The target was chorismate mutase from Hyphomicrobiales.

Target sequence: MKEERTPRQLLALRASIDNFDAALVHILAERFRCTESVGILKAQHGLPPIDHQREKNQIERLRSLAKEAQVDPDFVEGFFKFIVREVVHHHEDTAALELGGQGKGIRKK

Starting minibinder sequence: DDDDDDDDDEDDEEIWDALLIIVLAILRMAENGGLTEETLEKFIKILKALLKEAEGKNEGAAKVIKRLIKAAEKMKEILAKAQ

Folding the sequences together gives this model.
């Protein structure tokens, strides 16, 4: 469809979509906090920061879930890798603050 | 010998990752027109399975999952009225 009119059903769907947008932001924030906590624990216990086999297994699980949810697995893998890179850059930026950064976040989000 | 490893941190990441995939799938189908009552029922079943895994381990995730199930059920009702 869509006819050119703006039915009440379209407005209700948009409100529901806004709820999922808000959930997306919340889920990302919680994931980010979780990865920071894991990184600190690994450093305290002298564990390696990267486990390539675990990352491969995690990607395979996410790709399988994406197929079940009818989402392109390549898109999901790319999105996941983007998130992981942002976490790594955040940790590197924190370390780089002592080299030349100010105290204010380079990324405000 | 009671010094089990703390795999809970890895389980927390997997729960949040699974929720991320489900939300992205719903949003993509809403944008592309693939969102139907049948598709939403499949998502709700997956969410309920994730809720069972999260309860007792990650109550923050359990609260989010409950909200997502409620939102998905509301969206399913909206689509049913559109027919």
């Amino acid at each position: 469809m869509k006819e050119e009119r703006t039915p009440r059903q379209l407005l209700a769907l948009r409100a529901s979509i806004d709820n999922f947008d808000a959930a997306l932001v919340h889920i990302l924030a919680e994931r980010f906090r979780c990865t920071e906590s894991v990184g600190i624990l690994k450093a305290q216990h002298g564990l390696p920061p990267i486990d390539h086999q675990r990352e491969k297994n995690q990607i395979e699980r996410l790709r399988s879930l994406a197929k079940e949810a009818q989402v392109d697995p390549d898109f999901v893998e790319g999105f996941f890798k983007f998130i992981v890179r942002e976490v790594v850059h955040h940790h590197e930026d924190t370390a780089a603050l002592e080299l030349g950064g100010q105290g204010k976040g380079i990324r405000k989000k | 010998d009671d010094d089990d490893d703390d795999d809970d941190d890895e389980d927390d990441e997997e729960i949040w990752d699974a929720l991320l995939i489900i939300v992205l799938a719903i949003l993509r189908m809403a944008e592309n027109g693939g969102l139907t009552e049948e598709t939403l029922e499949k998502f709700i079943k997956i969410l309920k399975a994730l809720l069972k895994e999260a309860e007792g381990k990650n109550e923050g995730a359990a609260k989010v999952i409950k909200r997502l199930i409620k939102a998905a059920e509301k969206m399913k009702e909206i689509l049913a009225k559109a027919q």

All structures and binding outcomes described here were predicted computationally, and none was measured in an experiment.

Carrying the substitution Glu13 to His, the binder was predicted to bind much like the starting design, which remained the running best. In the binder's first helix, the glutamate had rested against target Thr35, whereas the histidine formed a hydrogen bond with target Gln58. Binder Asp9 and Leu20 also lost contact with target Val38 and Leu24, respectively, so gains and losses may have cancelled.

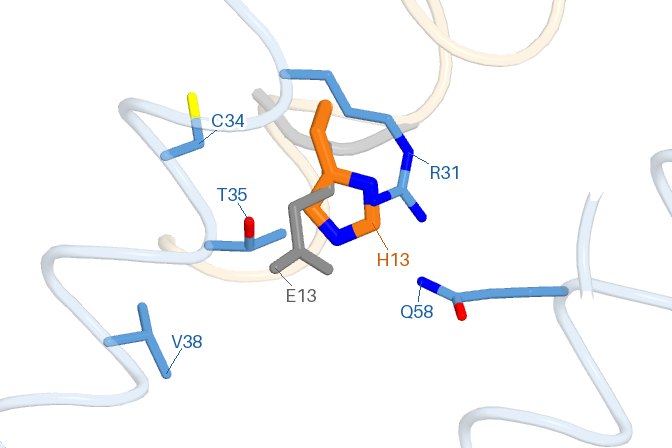
Binder Glu13 to His, with the old side chain in gray, the new one in orange, and target Arg31, Cys34, Thr35, Val38 and Gln58 in blue. Here and below, any dashes link polar atoms that lie close in one sampled model; the text goes by what most predictions agree on, which may be fewer bonds.

With Phe43 changed to Trp in the binder's second helix, predicted affinity stayed near that of the running best, and the substitution was set aside. Both rings lay against target Ala69. Tryptophan, whose ring can donate a hydrogen bond, also bonded to the backbone of that alanine, without evident benefit.

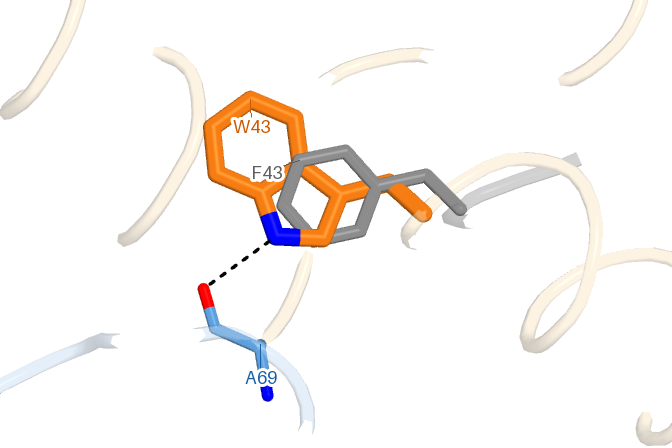
Binder Phe43 to Trp, beside target Ala69.

When Arg28 in the binder's first helix was changed to Val, affinity was expected to stay about the same, so arginine was kept. The arginine had no stable partner on the target, while valine met target Phe75. This nonpolar pairing was chemically reasonable, but it came with shifts elsewhere, including the separation of binder Asp9 from target Val38.

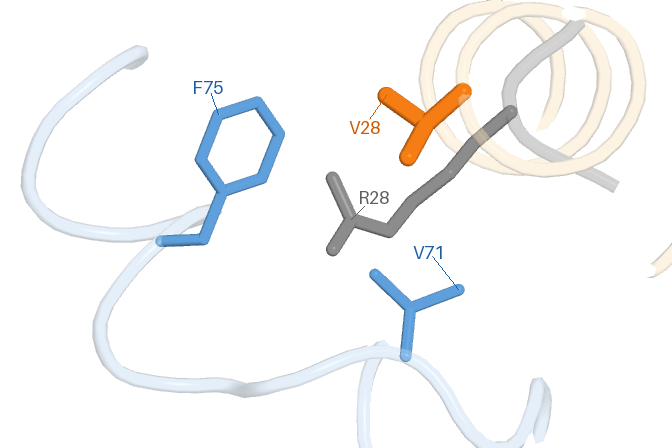
Binder Arg28 to Val, with target Val71 and Phe75.

According to the model, changing binder Asp6 to Ile probably raised affinity, and this design became the running best. The aspartate, near the start of the first helix, had made no lasting contact, whereas isoleucine settled against target Leu41. Further along, binder Glu10 gained contact with target Val38, and binder Glu13 formed a salt bridge with target Arg31. A hydrophobic side chain beside the leucine plausibly helped to anchor this end of the helix.

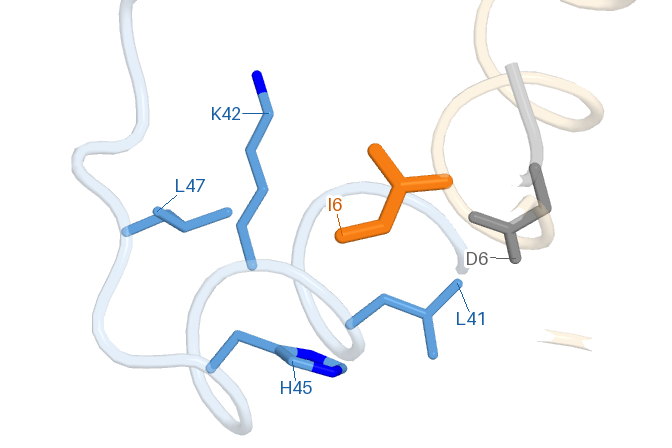
Binder Asp6 to Ile, with the old binder laid onto the new pose, near target Leu41, Lys42, His45 and Leu47.

As for Met75 to Val in the binder's third helix, modelled binding was essentially unaffected, and methionine stayed. It had lain against target Leu13, Ser16 and Phe20, which the shorter valine only grazed. Close packing at this position therefore seemed to matter less than its contacts suggested.

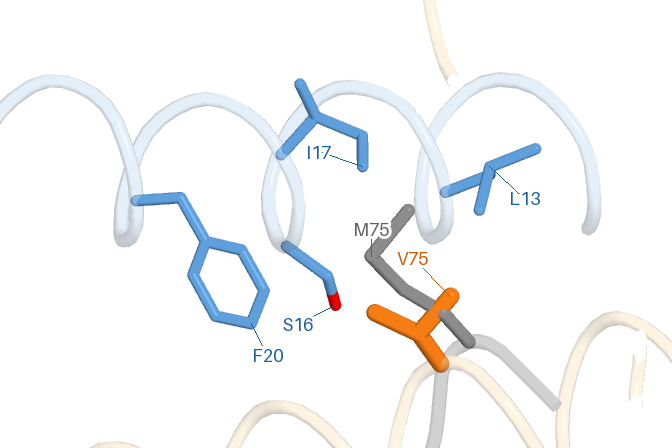
Binder Met75 to Val, with target Leu13, Ser16, Ile17 and Phe20.

Changing binder Ile6 to Asn was predicted to be unfavorable relative to the running best, and isoleucine was retained. Asparagine gave up the contact with target Leu41 and found no steady replacement. The contact of binder Glu10 with target Val38 and the salt bridge from binder Glu13 to target Arg31 also disappeared. Because asparagine is uncharged but polar, the earlier benefit of isoleucine probably depended on hydrophobic packing and not simply on the removal of a charge.

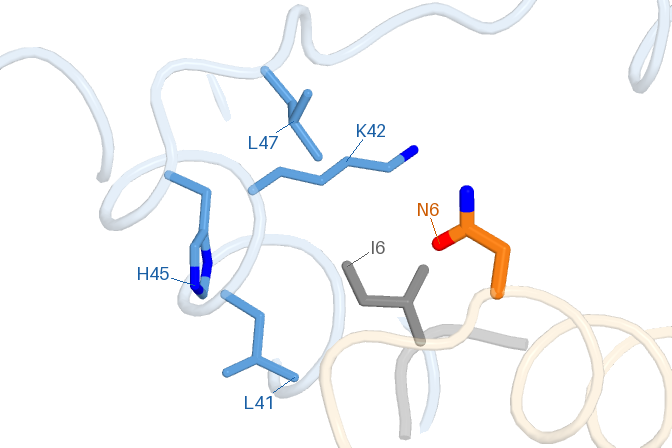
Binder Ile6 to Asn, with target Leu41, Lys42, His45 and Leu47.

Bearing Ala82 to Asp at the end of its third helix, the binder was expected to bind like the running best, which was left unchanged. Alanine had only brushed target Arg5, and aspartate placed a negative charge near target Glu3. Binder Lys42 also lost its hydrogen bond to target Gln70. Neither change carried an evident cost, perhaps because charges near the chain ends are readily screened by water and the bond contributed little.

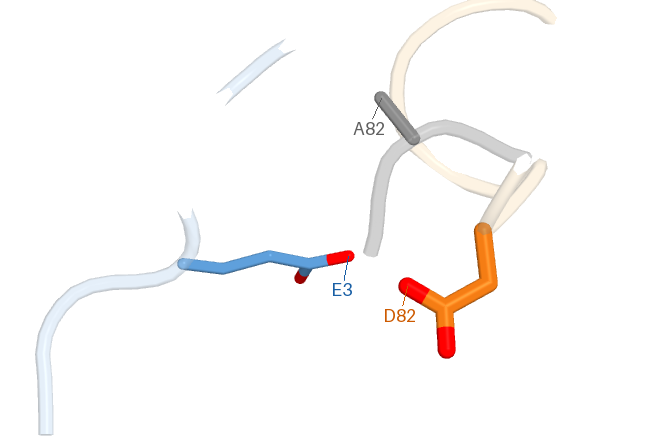
Binder Ala82 to Asp, with the old binder laid onto the new pose, near target Glu3.

With binder Glu14 changed to Asp, computed affinity improved over the running best, and the substitution was carried forward. In the preceding design, this first-helix glutamate had formed a salt bridge with target Arg54, while aspartate paired with both Arg54 and Arg61. The shorter side chain may have held the same charge in a better position between the arginines. The gain came even though binder Glu10 now lay near the like charge of target Asp51.

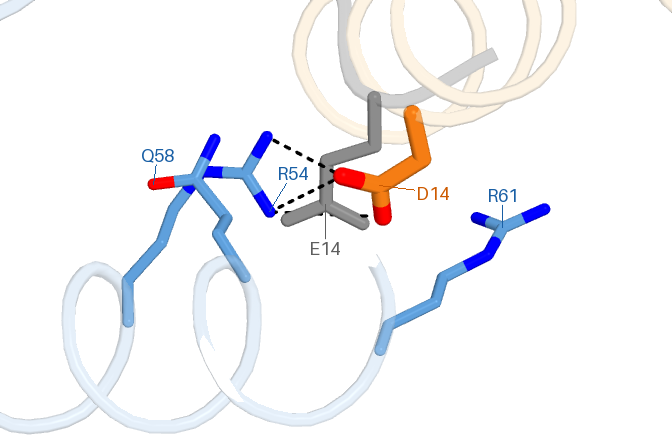
Binder Glu14 to Asp, with target Arg54, Gln58 and Arg61.

When Ile21 in the binder's first helix was changed to Val, predicted affinity held steady, and the running best stood. Isoleucine had sat among target Leu62, Leu65 and Val76, and valine kept these neighbors while adding Ala66. This hydrophobic patch appeared to accept either branched side chain.

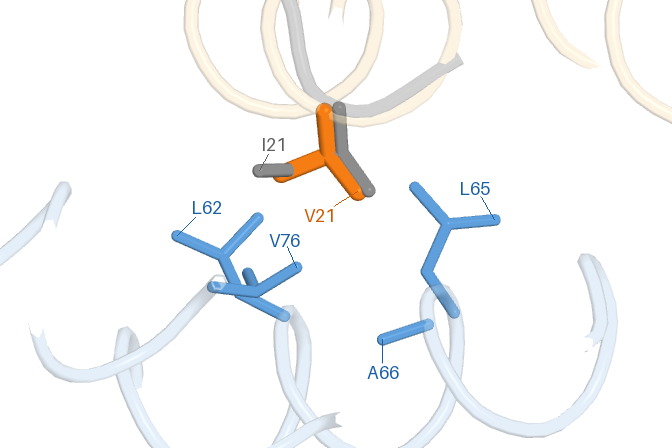
Binder Ile21 to Val, with target Leu62, Leu65, Ala66 and Val76.

The model indicated that changing binder Ala18 to Lys probably lowered affinity, so the running best kept its alanine. This small first-helix residue had made only glancing contact with target Arg61, Leu62 and Leu65. Lysine pressed against Leu65, and binder Asp17 gained a hydrogen bond to target Gln58 while binder Asp9 lost its bond to target Ser37. These contacts did not clearly explain the decline, although a long, positive side chain may be ill suited to a site bordered by leucines and an arginine.

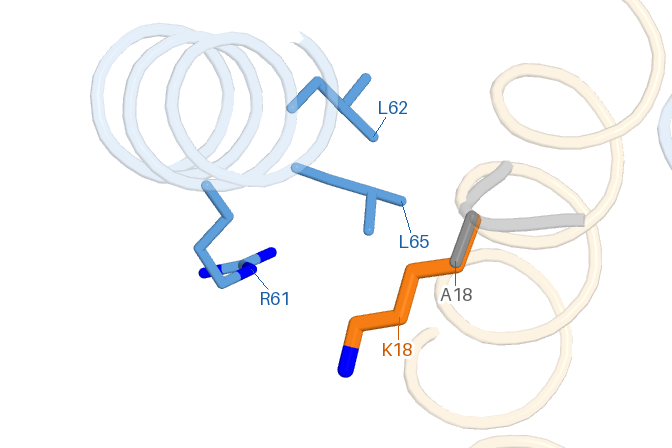
Binder Ala18 to Lys, with target Arg61, Leu62 and Leu65.

In the case of Ala71 to Glu in the binder's third helix, modelled binding improved, giving a new running best. Alanine had contacted only target Phe20. Glutamate preserved that contact, lay along target Asn19, and formed hydrogen bonds with target Ser16 and Asn19. It probably suited this mixed surface because its methylene groups could rest by the aromatic ring while its carboxylate reached the polar residues alongside.

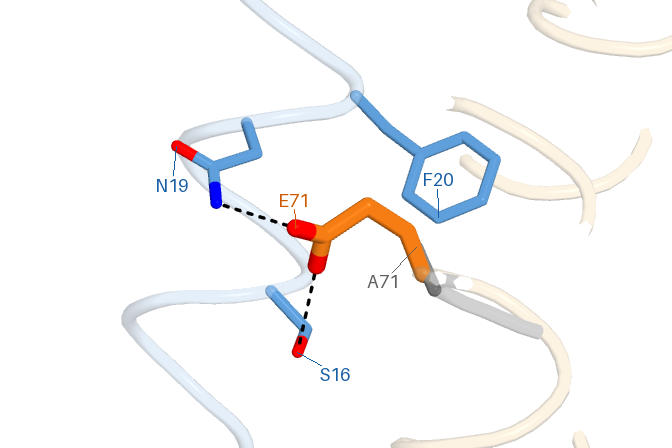
Binder Ala71 to Glu, with target Ser16, Asn19 and Phe20.

Binder Ile21 to Val, repeated on the new running best, had no appreciable predicted effect and was not adopted. Here isoleucine had touched target Leu65 and Val76, to which valine added Leu62 and Ala66. As before, a wider set of neighbors did not translate into an advantage.

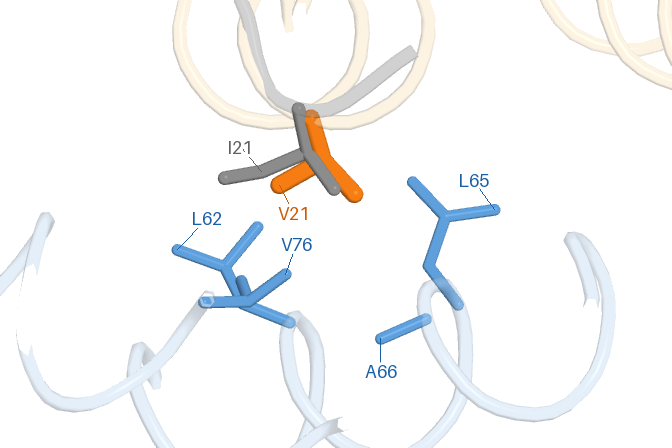
Binder Ile21 to Val, among target Leu62, Leu65, Ala66 and Val76.

Carrying Ile6 to Trp, the binder was predicted to bind far worse than the running best, and the design was discarded. Where isoleucine had contacted target Leu41, tryptophan spread across target Leu41, Lys42, His45 and Leu47, and binder Asp17 gained contact with target Phe80. The contacts alone did not account for so large a loss. Taken with the aspartate and asparagine variants, the result suggested that the site preferred a hydrophobic side chain of moderate size and accommodated a bulky ring poorly.

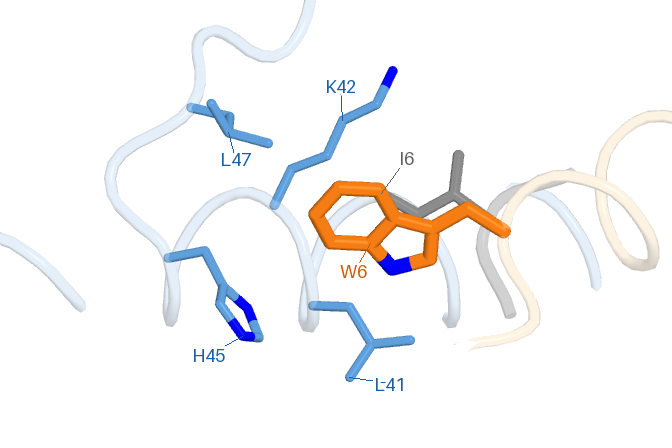
Binder Ile6 to Trp, with target Leu41, Lys42, His45 and Leu47.

With Ile26 changed to Met in the binder's first helix, computed affinity remained at about the level of the running best, and isoleucine was kept. Both side chains lay against target Phe20, which seemed to accept either nonpolar partner. Elsewhere, binder Ile21 gained contact with target Leu62 as binder Leu27 parted from target Leu24.

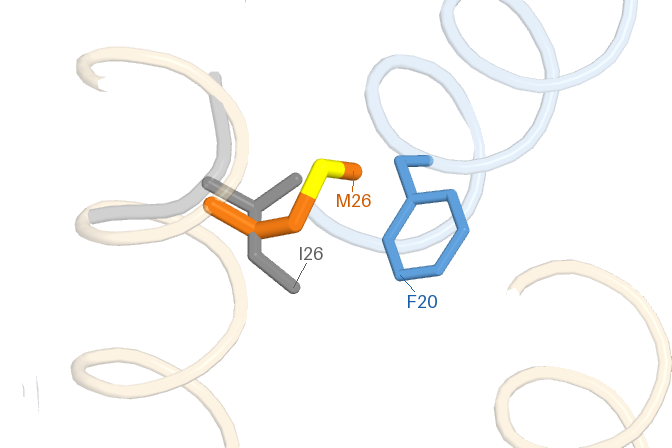
Binder Ile26 to Met, beside target Phe20.

When binder Ile22 was changed to Leu, also in the first helix, affinity was expected to move little, and the running best was unchanged. Leucine made fuller contact with target Leu65, which isoleucine had scarcely reached. Binder Phe43 also met target Phe20, but binder Leu27 lost contact with target Leu24, possibly offsetting any gain.

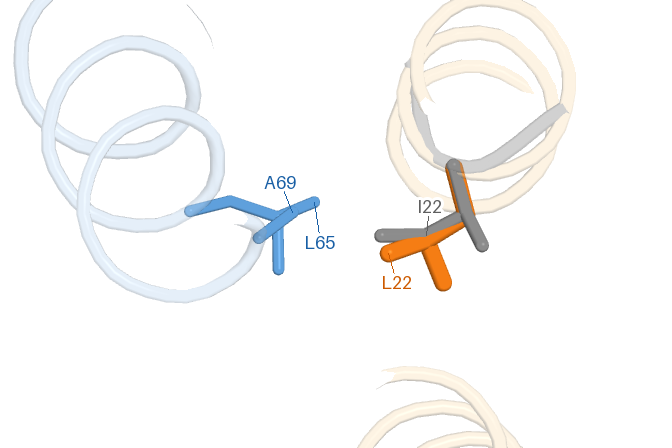
Binder Ile22 to Leu, with target Leu65 and Ala69.

By the model's estimate, Glu53 to Gln in the binder's second helix probably did not alter affinity, and it was not carried forward. Neither residue engaged the target consistently, which may explain why removing the charge made so little difference.

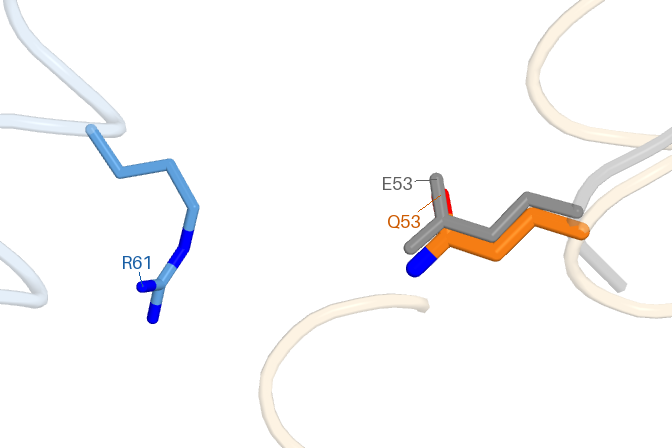
Binder Glu53 to Gln, with target Arg61.

As for Asp9 to Leu in the binder's first helix, predicted binding improved, and the design became the running best. Aspartate had formed a hydrogen bond with target Ser37 and touched target Val38. Leucine gave up the bond and packed against both residues, while binder Asp2 gained a hydrogen bond to target His45. Lying about one helical turn from binder Ile6, the leucine plausibly extended the same hydrophobic face and avoided the cost of partly burying a charge.

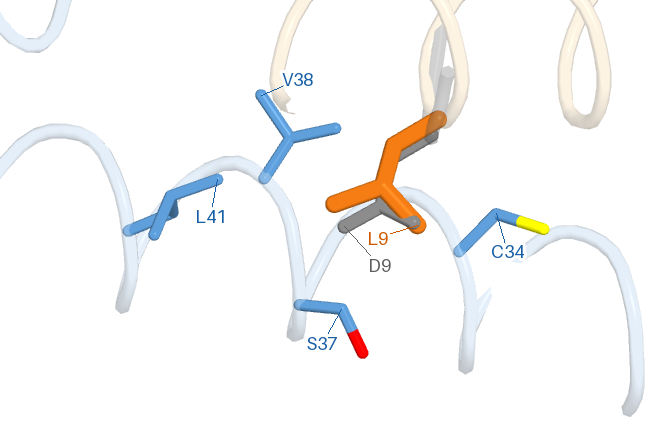
Binder Asp9 to Leu, with target Cys34, Ser37, Val38 and Leu41.

Gly60 to Ala in the binder's third helix was computed to be neutral relative to the running best, so glycine remained. Neither residue made a persistent contact with the target. Alanine generally stabilizes a helix more than glycine does, but any such effect was not reflected in predicted binding.

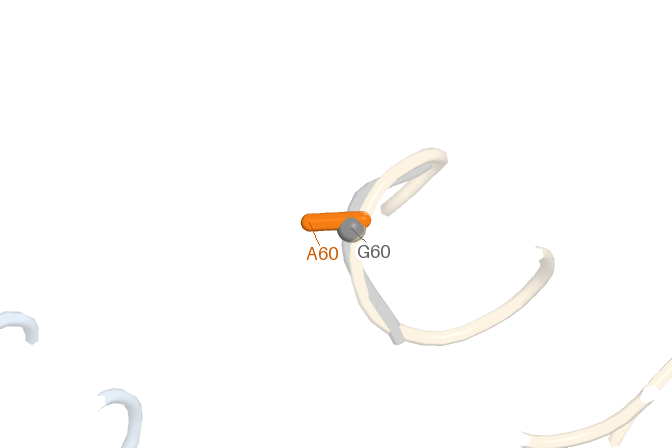
Binder Gly60 to Ala, with no target residue close enough to be drawn.

The best design overall combined Asp6 to Ile, Asp9 to Leu, Glu14 to Asp and Ala71 to Glu. It was predicted to bind far better than the starting design, and its interface was modelled with confidence.

Final minibinder sequence: DDDDDIDDLEDDEDIWDALLIIVLAILRMAENGGLTEETLEKFIKILKALLKEAEGKNEGAAKVIKRLIKEAEKMKEILAKAQ

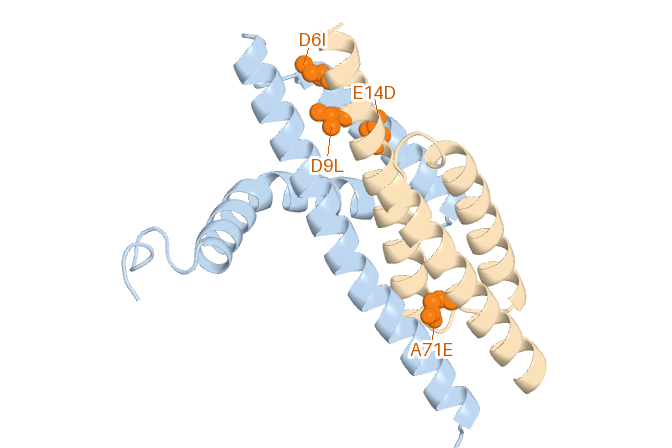
The whole final complex, with the target in pale blue, the binder in pale orange, and the side chains that differ from the start as orange spheres.

Taken together, the predictions favored a binder whose first helix carried most of the interface and matched the changing chemistry of the target along its length. At its start, they favored medium-sized aliphatic residues, with binder Ile6 against target Leu41 and Lys42, and binder Leu9 against target Ser37 and Val38. Next came an acidic stretch, in which binder Glu10, Glu13, Asp14 and Asp17 formed salt bridges within a basic region made up of target Arg31, Lys42, Arg54 and Arg61. Aspartate was preferred to glutamate at binder position 14.

The best design then presented a broad nonpolar face, much of which was never varied. Binder Trp16, Leu19, Leu20, Val23, Leu24, Ile26 and Leu27 covered the surface around target Phe20, Leu24, Ile27 and Phe79, while binder Ile21 met target Leu62, Leu65 and Val76. In the third helix, binder Leu68, Met75 and Ile78 added further packing, and the predictions favored glutamate at position 71, where it could form hydrogen bonds with target Ser16 and Asn19. The nonpolar exchanges tried at binder positions 21, 22, 26, 43 and 75 were tolerated but brought no predicted gain.

The predictions argued against aspartate, asparagine and tryptophan at binder position 6, aspartate at position 9, and lysine in place of the small alanine at position 18. They favored side chains matched to the local surface in size and polarity, and additional contacts alone were no reliable sign of improvement.